# Substitutions in a minibinder against a Thermococci Lrp/AsnC family protein

The target is a predicted transcription regulator of the Lrp/AsnC family from Thermococci.

Target sequence: MIEAIVLIVVKPGNEEKVYQEIIKDPRVKEAYRVYGEYDIIIRIEVPSIEELDRFHDEVLRKIKDIELTETLIASSYRR

Starting binder sequence: MNKLLSLVISIAEFLLRVAISPADRREAERILREAEAIRRRAHYGVSPKDQRRLERYMKMLIKILRRVRREQQ

A model of the two together, with the target as the first chain:
């Protein structure tokens, strides 16, 4: 299982719409609207790097009002 | 449960599982202890003072996350 944090910048005025779309996906375990350089921060859990790529392609890339994402990855299993 | 509180705890725990500087590790550990204390006293909800603390902790955690992101590049 892989854990990732995604930092998201959204086109102004679309923050709540994008937030509500993102939280529909069950891989998103936590999400919060933030202020400052980013608009949304999410925590996701996926079984593999391949599924992380699919999450980016299926969810984030399809949301046109997202301007930027930055992803940090930590493996939940090193054992 | 308060969404900000839950996320602050989760991000602090995330940061303790990745390679970060000793200073950033101490800060994440301190934030985790403080957020867990807030959780313990929040039987009737998170106080306005504690909500402001959590907002500050989130800003600090985002700064650490940005440093980690640059190091993973």

All structures and effects on binding come from a model's prediction and assessment of the interface, not from measurement.

1. Leu7Gly, in the binder's first helix, is predicted to bind worse than the starting design. Leu7 rests against target Glu30 and Tyr32, and its backbone hydrogen-bonds to Glu30, whereas glycine only grazes Tyr32. Binder Ser6 also loses its hydrogen bond to Glu30. Removing the side chain probably costs both packing and helix stability, and the starting design is kept.

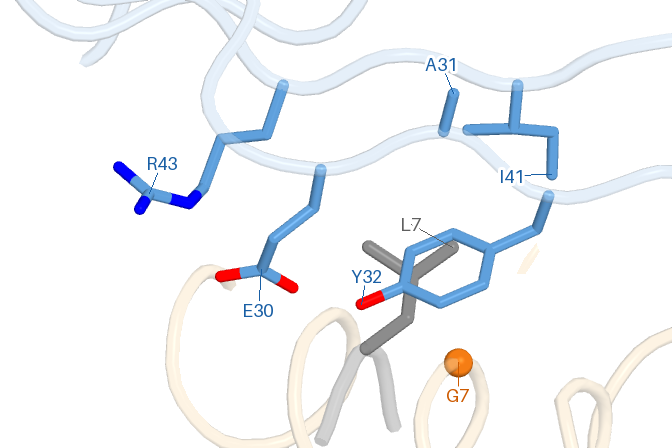
Leu7Gly near target Glu30, Tyr32 and Ile41, with the old side chain in gray, the new one in orange and target residues in blue. These views use one predicted model apiece and draw its polar contacts as dashes; some don't hold up in repeat predictions, and the text doesn't count them.

2. Leu4Met, Phe14Met and Gln51Val together rank far lower than the start. In helix 1, Phe14 covers target Glu3, Ala4, Ile5, Leu72, Ile73 and Ala74. Methionine keeps only Glu3, Ile5 and Ala74, and the binder shifts. Met4 still meets target Tyr32, while Val51 gives up a marginal contact with it. Losing the broad ring is a plausible cause, though this trial does not isolate it.

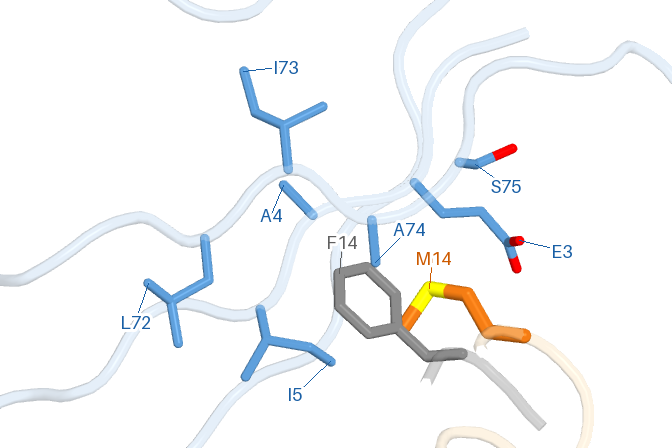
Phe14Met with target Glu3 to Ile5 and Leu72 to Ser75.

3. With Leu4Met, Leu7Phe and Gln72Met, the design ranks lower than the start. Met4 stays on target Tyr32, and Phe7 gains target Ala31, Ile41 and Ile42, but binder Ile11 loses Ile41. In helix 3, Met72 lacks glutamine's hydrogen bond to the backbone of target Ile73. The rigid ring may crowd Ile11, but any of the substitutions could contribute.

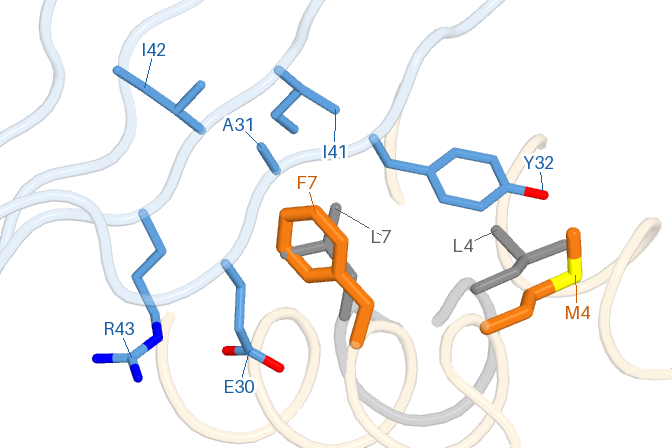
Leu7Phe and Leu4Met beside target Glu30 to Tyr32 and Ile41 to Arg43.

4. Leu7Met alone is predicted to bind better and becomes the best design so far. Methionine loses the backbone hydrogen bond to target Glu30 but still lies against Glu30 and Tyr32, and it extends to Ala31, Ile41 and Ile42. Binder Met58 gains contact with target Val34. Phenylalanine has the same reach, but here binder Ile11 stays on Ile41, suggesting that a flexible nonpolar chain fits these strands more easily.

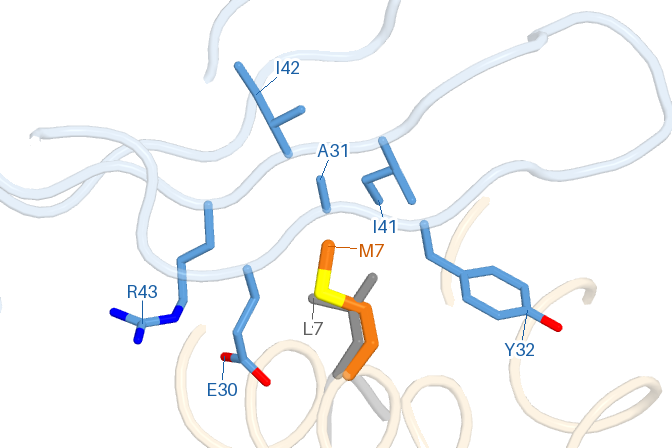
Leu7Met with target Glu30, Ala31, Tyr32, Ile41 and Ile42.

5. Combining Ser10Ala, Val18Met and Leu65Met gives a far lower ranking than the Leu7Met design. Alanine lacks the hydroxyl that bonds Ser10 to target Glu30, and Met18 only brushes target Ala74, where valine packs. Met65 keeps leucine's partners, target Ile5, Leu7 and Leu72. Binder Ser6 and Arg66 also lose hydrogen bonds, to target Glu30 and Tyr38 respectively, so weaker polar anchoring may be part of the cost.

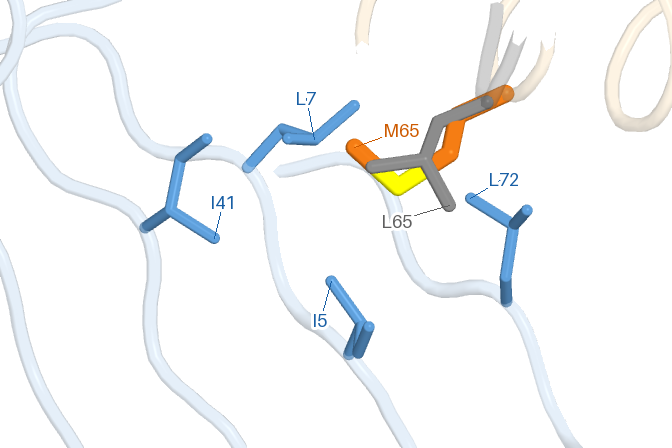
Leu65Met among target Ile5, Leu7, Ile41 and Leu72.

6. Tyr44Gly leaves the ranking about unchanged. This binder loop position makes no lasting contact with the target as either residue, which probably explains why the ring is dispensable. The substitution is not carried forward.

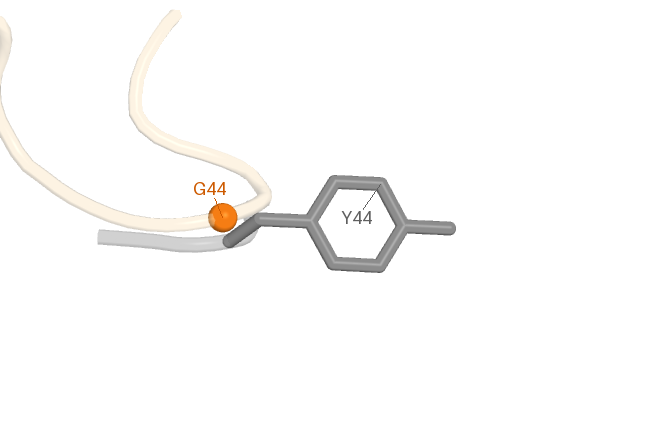
Tyr44Gly, with no target residue close enough to draw.

7. His43Pro ranks about level with the best design so far and is not kept. Neither residue engages the target from this loop. Elsewhere, binder Arg69 gains a hydrogen bond to the backbone of target Thr71, with no evident benefit.

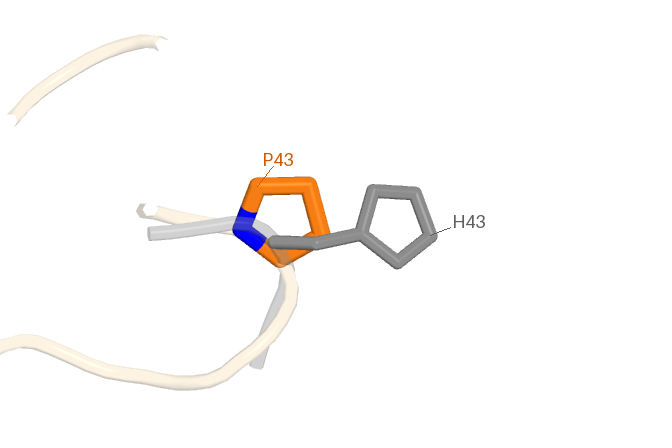
His43Pro, with no target residue within drawing range.

8. Met58Arg, in helix 3, is predicted to bind far worse. Methionine lies against target Val34, while arginine instead hydrogen-bonds to the backbone of target Tyr35. In helix 1, Lys3 and Leu4 lose target Tyr32, and Ser6 loses its bond to Glu30. A charged group seems a poor exchange for nonpolar packing here, even when it finds a partner.

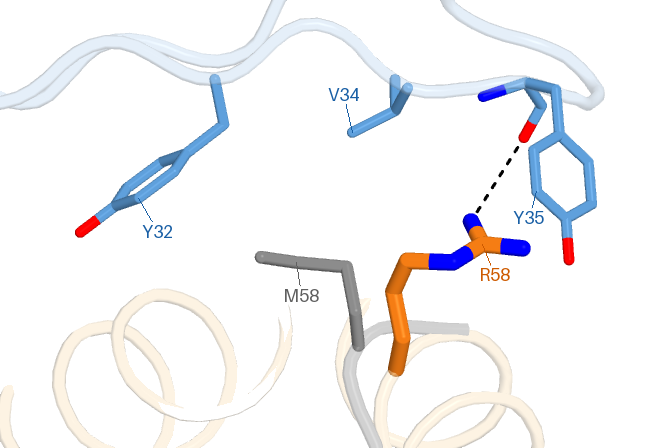
Met58Arg near target Tyr32, Val34 and Tyr35.

9. Met7Leu, Ile62Tyr and Gln73Leu rank far lower as a set. Back as leucine, binder position 7 holds only target Tyr32. In helix 3, Tyr62 keeps target Tyr38 but trades Val34 for Ile41, and the binder's last residue has no steady contact either way. Binder Lys3, Leu4 and Ser6 lose contacts too. Undoing trial 4 probably hurts, and the bulkier tyrosine may add to the loss.

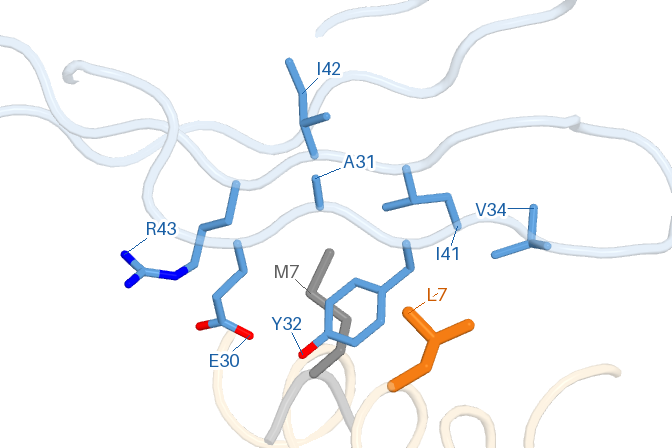
Met7Leu with target Glu30, Tyr32, Val34, Ile41 and Ile42.

10. The variant with Leu4Tyr, Ile11Gln and Phe14Arg is predicted to bind far worse. It cannot be placed reliably on the target, so its contacts are unknown. The original residues cover target Tyr32, Ile41 and the patch around Ile5, respectively. Polar side chains at binder positions 11 and 14 plausibly suit this largely nonpolar surface poorly.

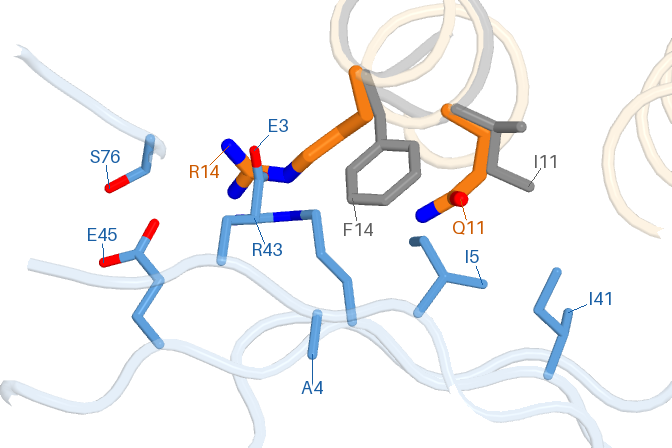
Phe14Arg and Ile11Gln laid onto the earlier design's pose, near target Glu3, Ile5, Ile41 and Arg43.

11. Lys3Leu, Phe14Ser and Ile62Ala send the ranking far lower, and the binder's placement is uncertain. Beforehand, Lys3 hydrogen-bonds to target Tyr19 and touches Tyr32, Phe14 spans the strands bearing target Ile5 and Leu72, and Ile62 meets target Val34 and Tyr38. Serine and alanine are much smaller than the residues they replace, so both helices probably lose packing.

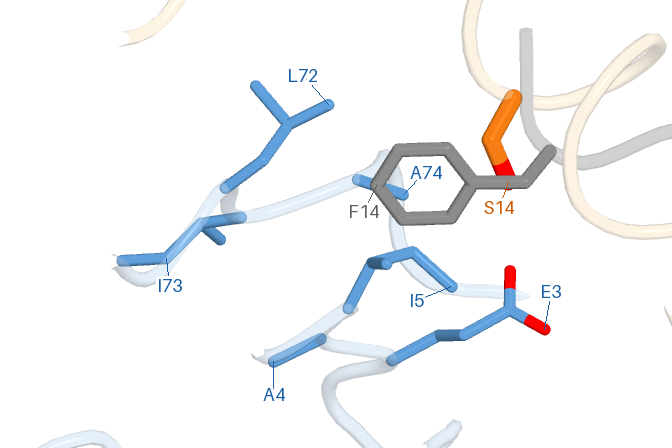
Phe14Ser with target Glu3 to Ile5 and Leu72 to Ala74.

12. Lys3Pro, Ile20Arg and Gln51Met together rank higher, and all join Leu7Met in the best design so far. Pro3 keeps contact with target Tyr32 but lacks lysine's hydrogen bond to Tyr19. Loop position 20 has no steady target contact before or after, and Met51 loses a faint one with Tyr32. The contacts do not explain the gain. Proline is often tolerated in a helix's first turn and arginine suits exposed sites, but no single substitution can be credited.

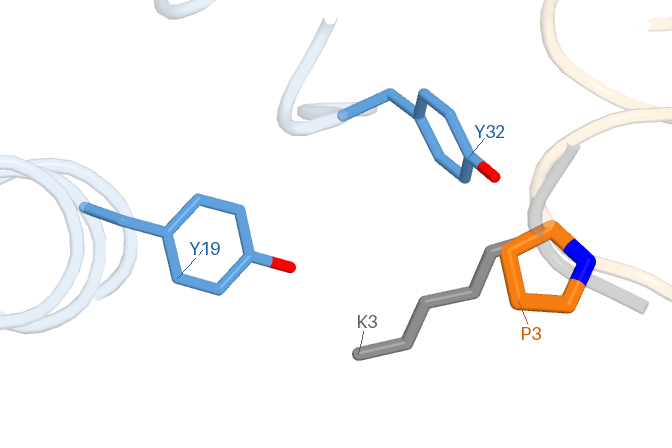
Lys3Pro beside target Tyr19 and Tyr32.

13. Val18Ala makes little difference to predicted binding, and valine is retained. Late in helix 1, valine sits against target Ala74, while alanine only skims Ile73 and Ala74. This contact appears to contribute little.

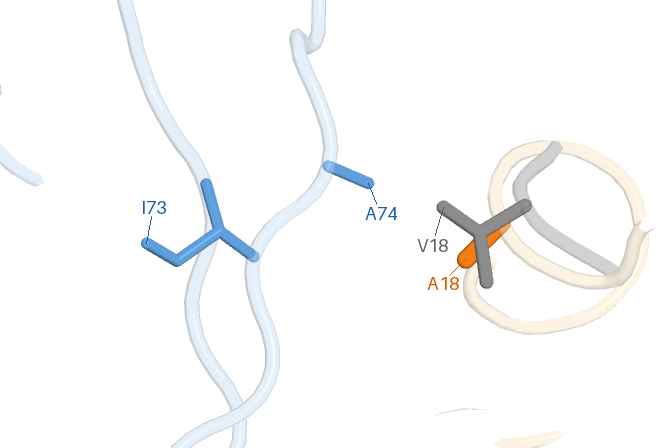
Val18Ala beside target Ile73 and Ala74.

14. Met7His ranks far lower. In the best design so far, Met7 contacts target Glu30, Ala31, Ile41 and Ile42, and its backbone hydrogen-bonds to Glu30. Histidine rests on Tyr32 alone, and binder Leu4, Ser6 and Phe14 lose contacts with target Tyr32, Glu30 and Ile73, respectively. A rigid polar ring seems unable to fill the site that methionine reaches.

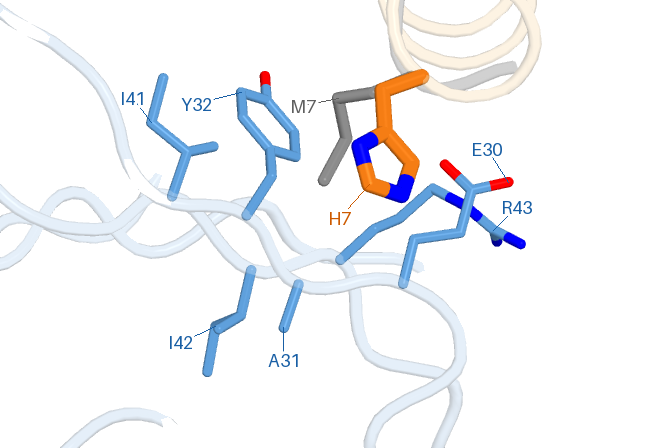
Met7His with target Glu30 to Tyr32 and Ile41 to Arg43.

15. Glu13Tyr is predicted to bind about as well as the best design so far and is not adopted. Although position 13 adjoins Phe14 in helix 1, neither side chain makes a steady target contact, so the added ring apparently has nothing to settle against.

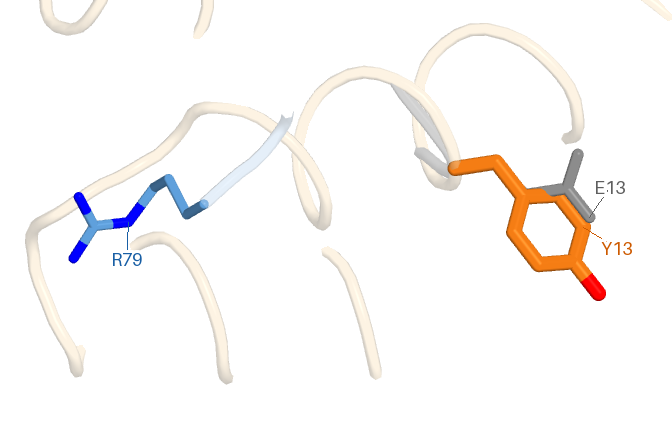
Glu13Tyr with target Arg79.

16. Leu4Ile, Met7Gln and Phe14Met together are predicted to bind far worse, with no dependable placement from which to read contacts. They alter the residues facing target Tyr32, Ile41 and Ile5 at once. Glutamine is close to methionine in length but polar, and position 14 loses its ring as in trial 2. Both may weaken helix 1's packing, though their effects cannot be separated.

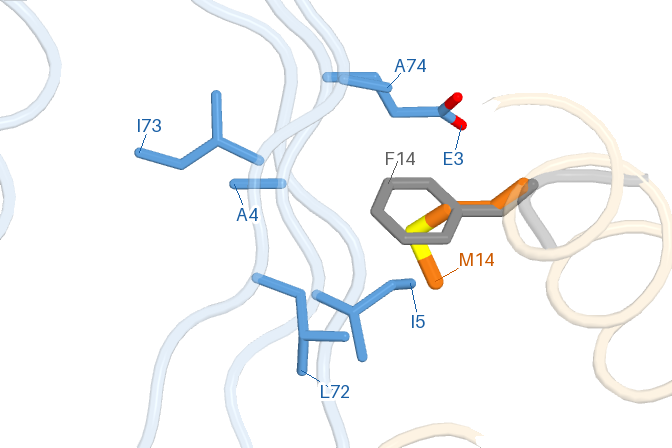
Phe14Met laid onto the earlier design's pose, with target Glu3 to Ile5 and Leu72 to Ala74.

The best design overall comes from trial 12. It carries Lys3Pro, Leu7Met, Ile20Arg and Gln51Met, ranks far higher than the start and has a confidently predicted interface.

Final binder sequence: MNPLLSMVISIAEFLLRVARSPADRREAERILREAEAIRRRAHYGVSPKDMRRLERYMKMLIKILRRVRREQQ

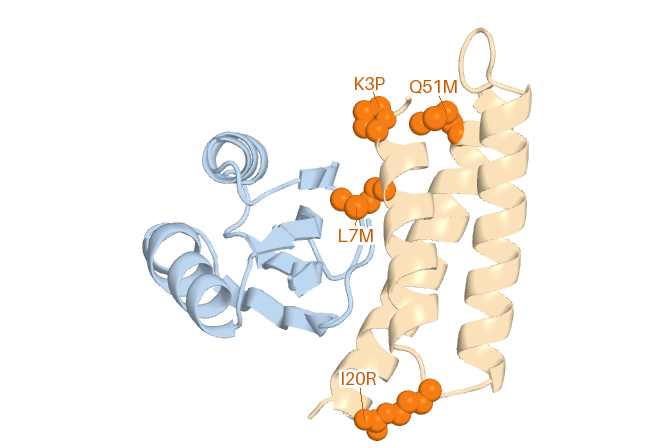
The final complex, with the target in pale blue, the binder in pale orange and side chains that differ from the start as orange spheres.

Against this target, the predictions favor nonpolar packing from helices 1 and 3, bordered by polar contacts. The clearest preference is at binder position 7, where flexible methionine reaches target Ala31, Ile41 and Ile42 and outranks leucine, glycine and histidine. At position 58, methionine against target Val34 is strongly preferred to arginine. A broad aromatic ring at position 14 and aliphatic residues at 11 and 62 also appear favored, although that evidence comes only from combined substitutions.

The final model adds packing from binder Pro3 and Leu4 on target Tyr32, and from Leu65, Val68 and Arg69 on target Leu72. Binder Ser6 and Ser10 hydrogen-bond to target Glu30, and binder Glu55 to Tyr32, while Arg17 and Arg66 form salt bridges with target Glu3 and Glu37. None of these binder residues is tested alone. The single substitutions at positions 13, 18, 43 and 44 change little. The predictions chiefly argue against shrinking the central nonpolar side chains or replacing them with polar or charged ones.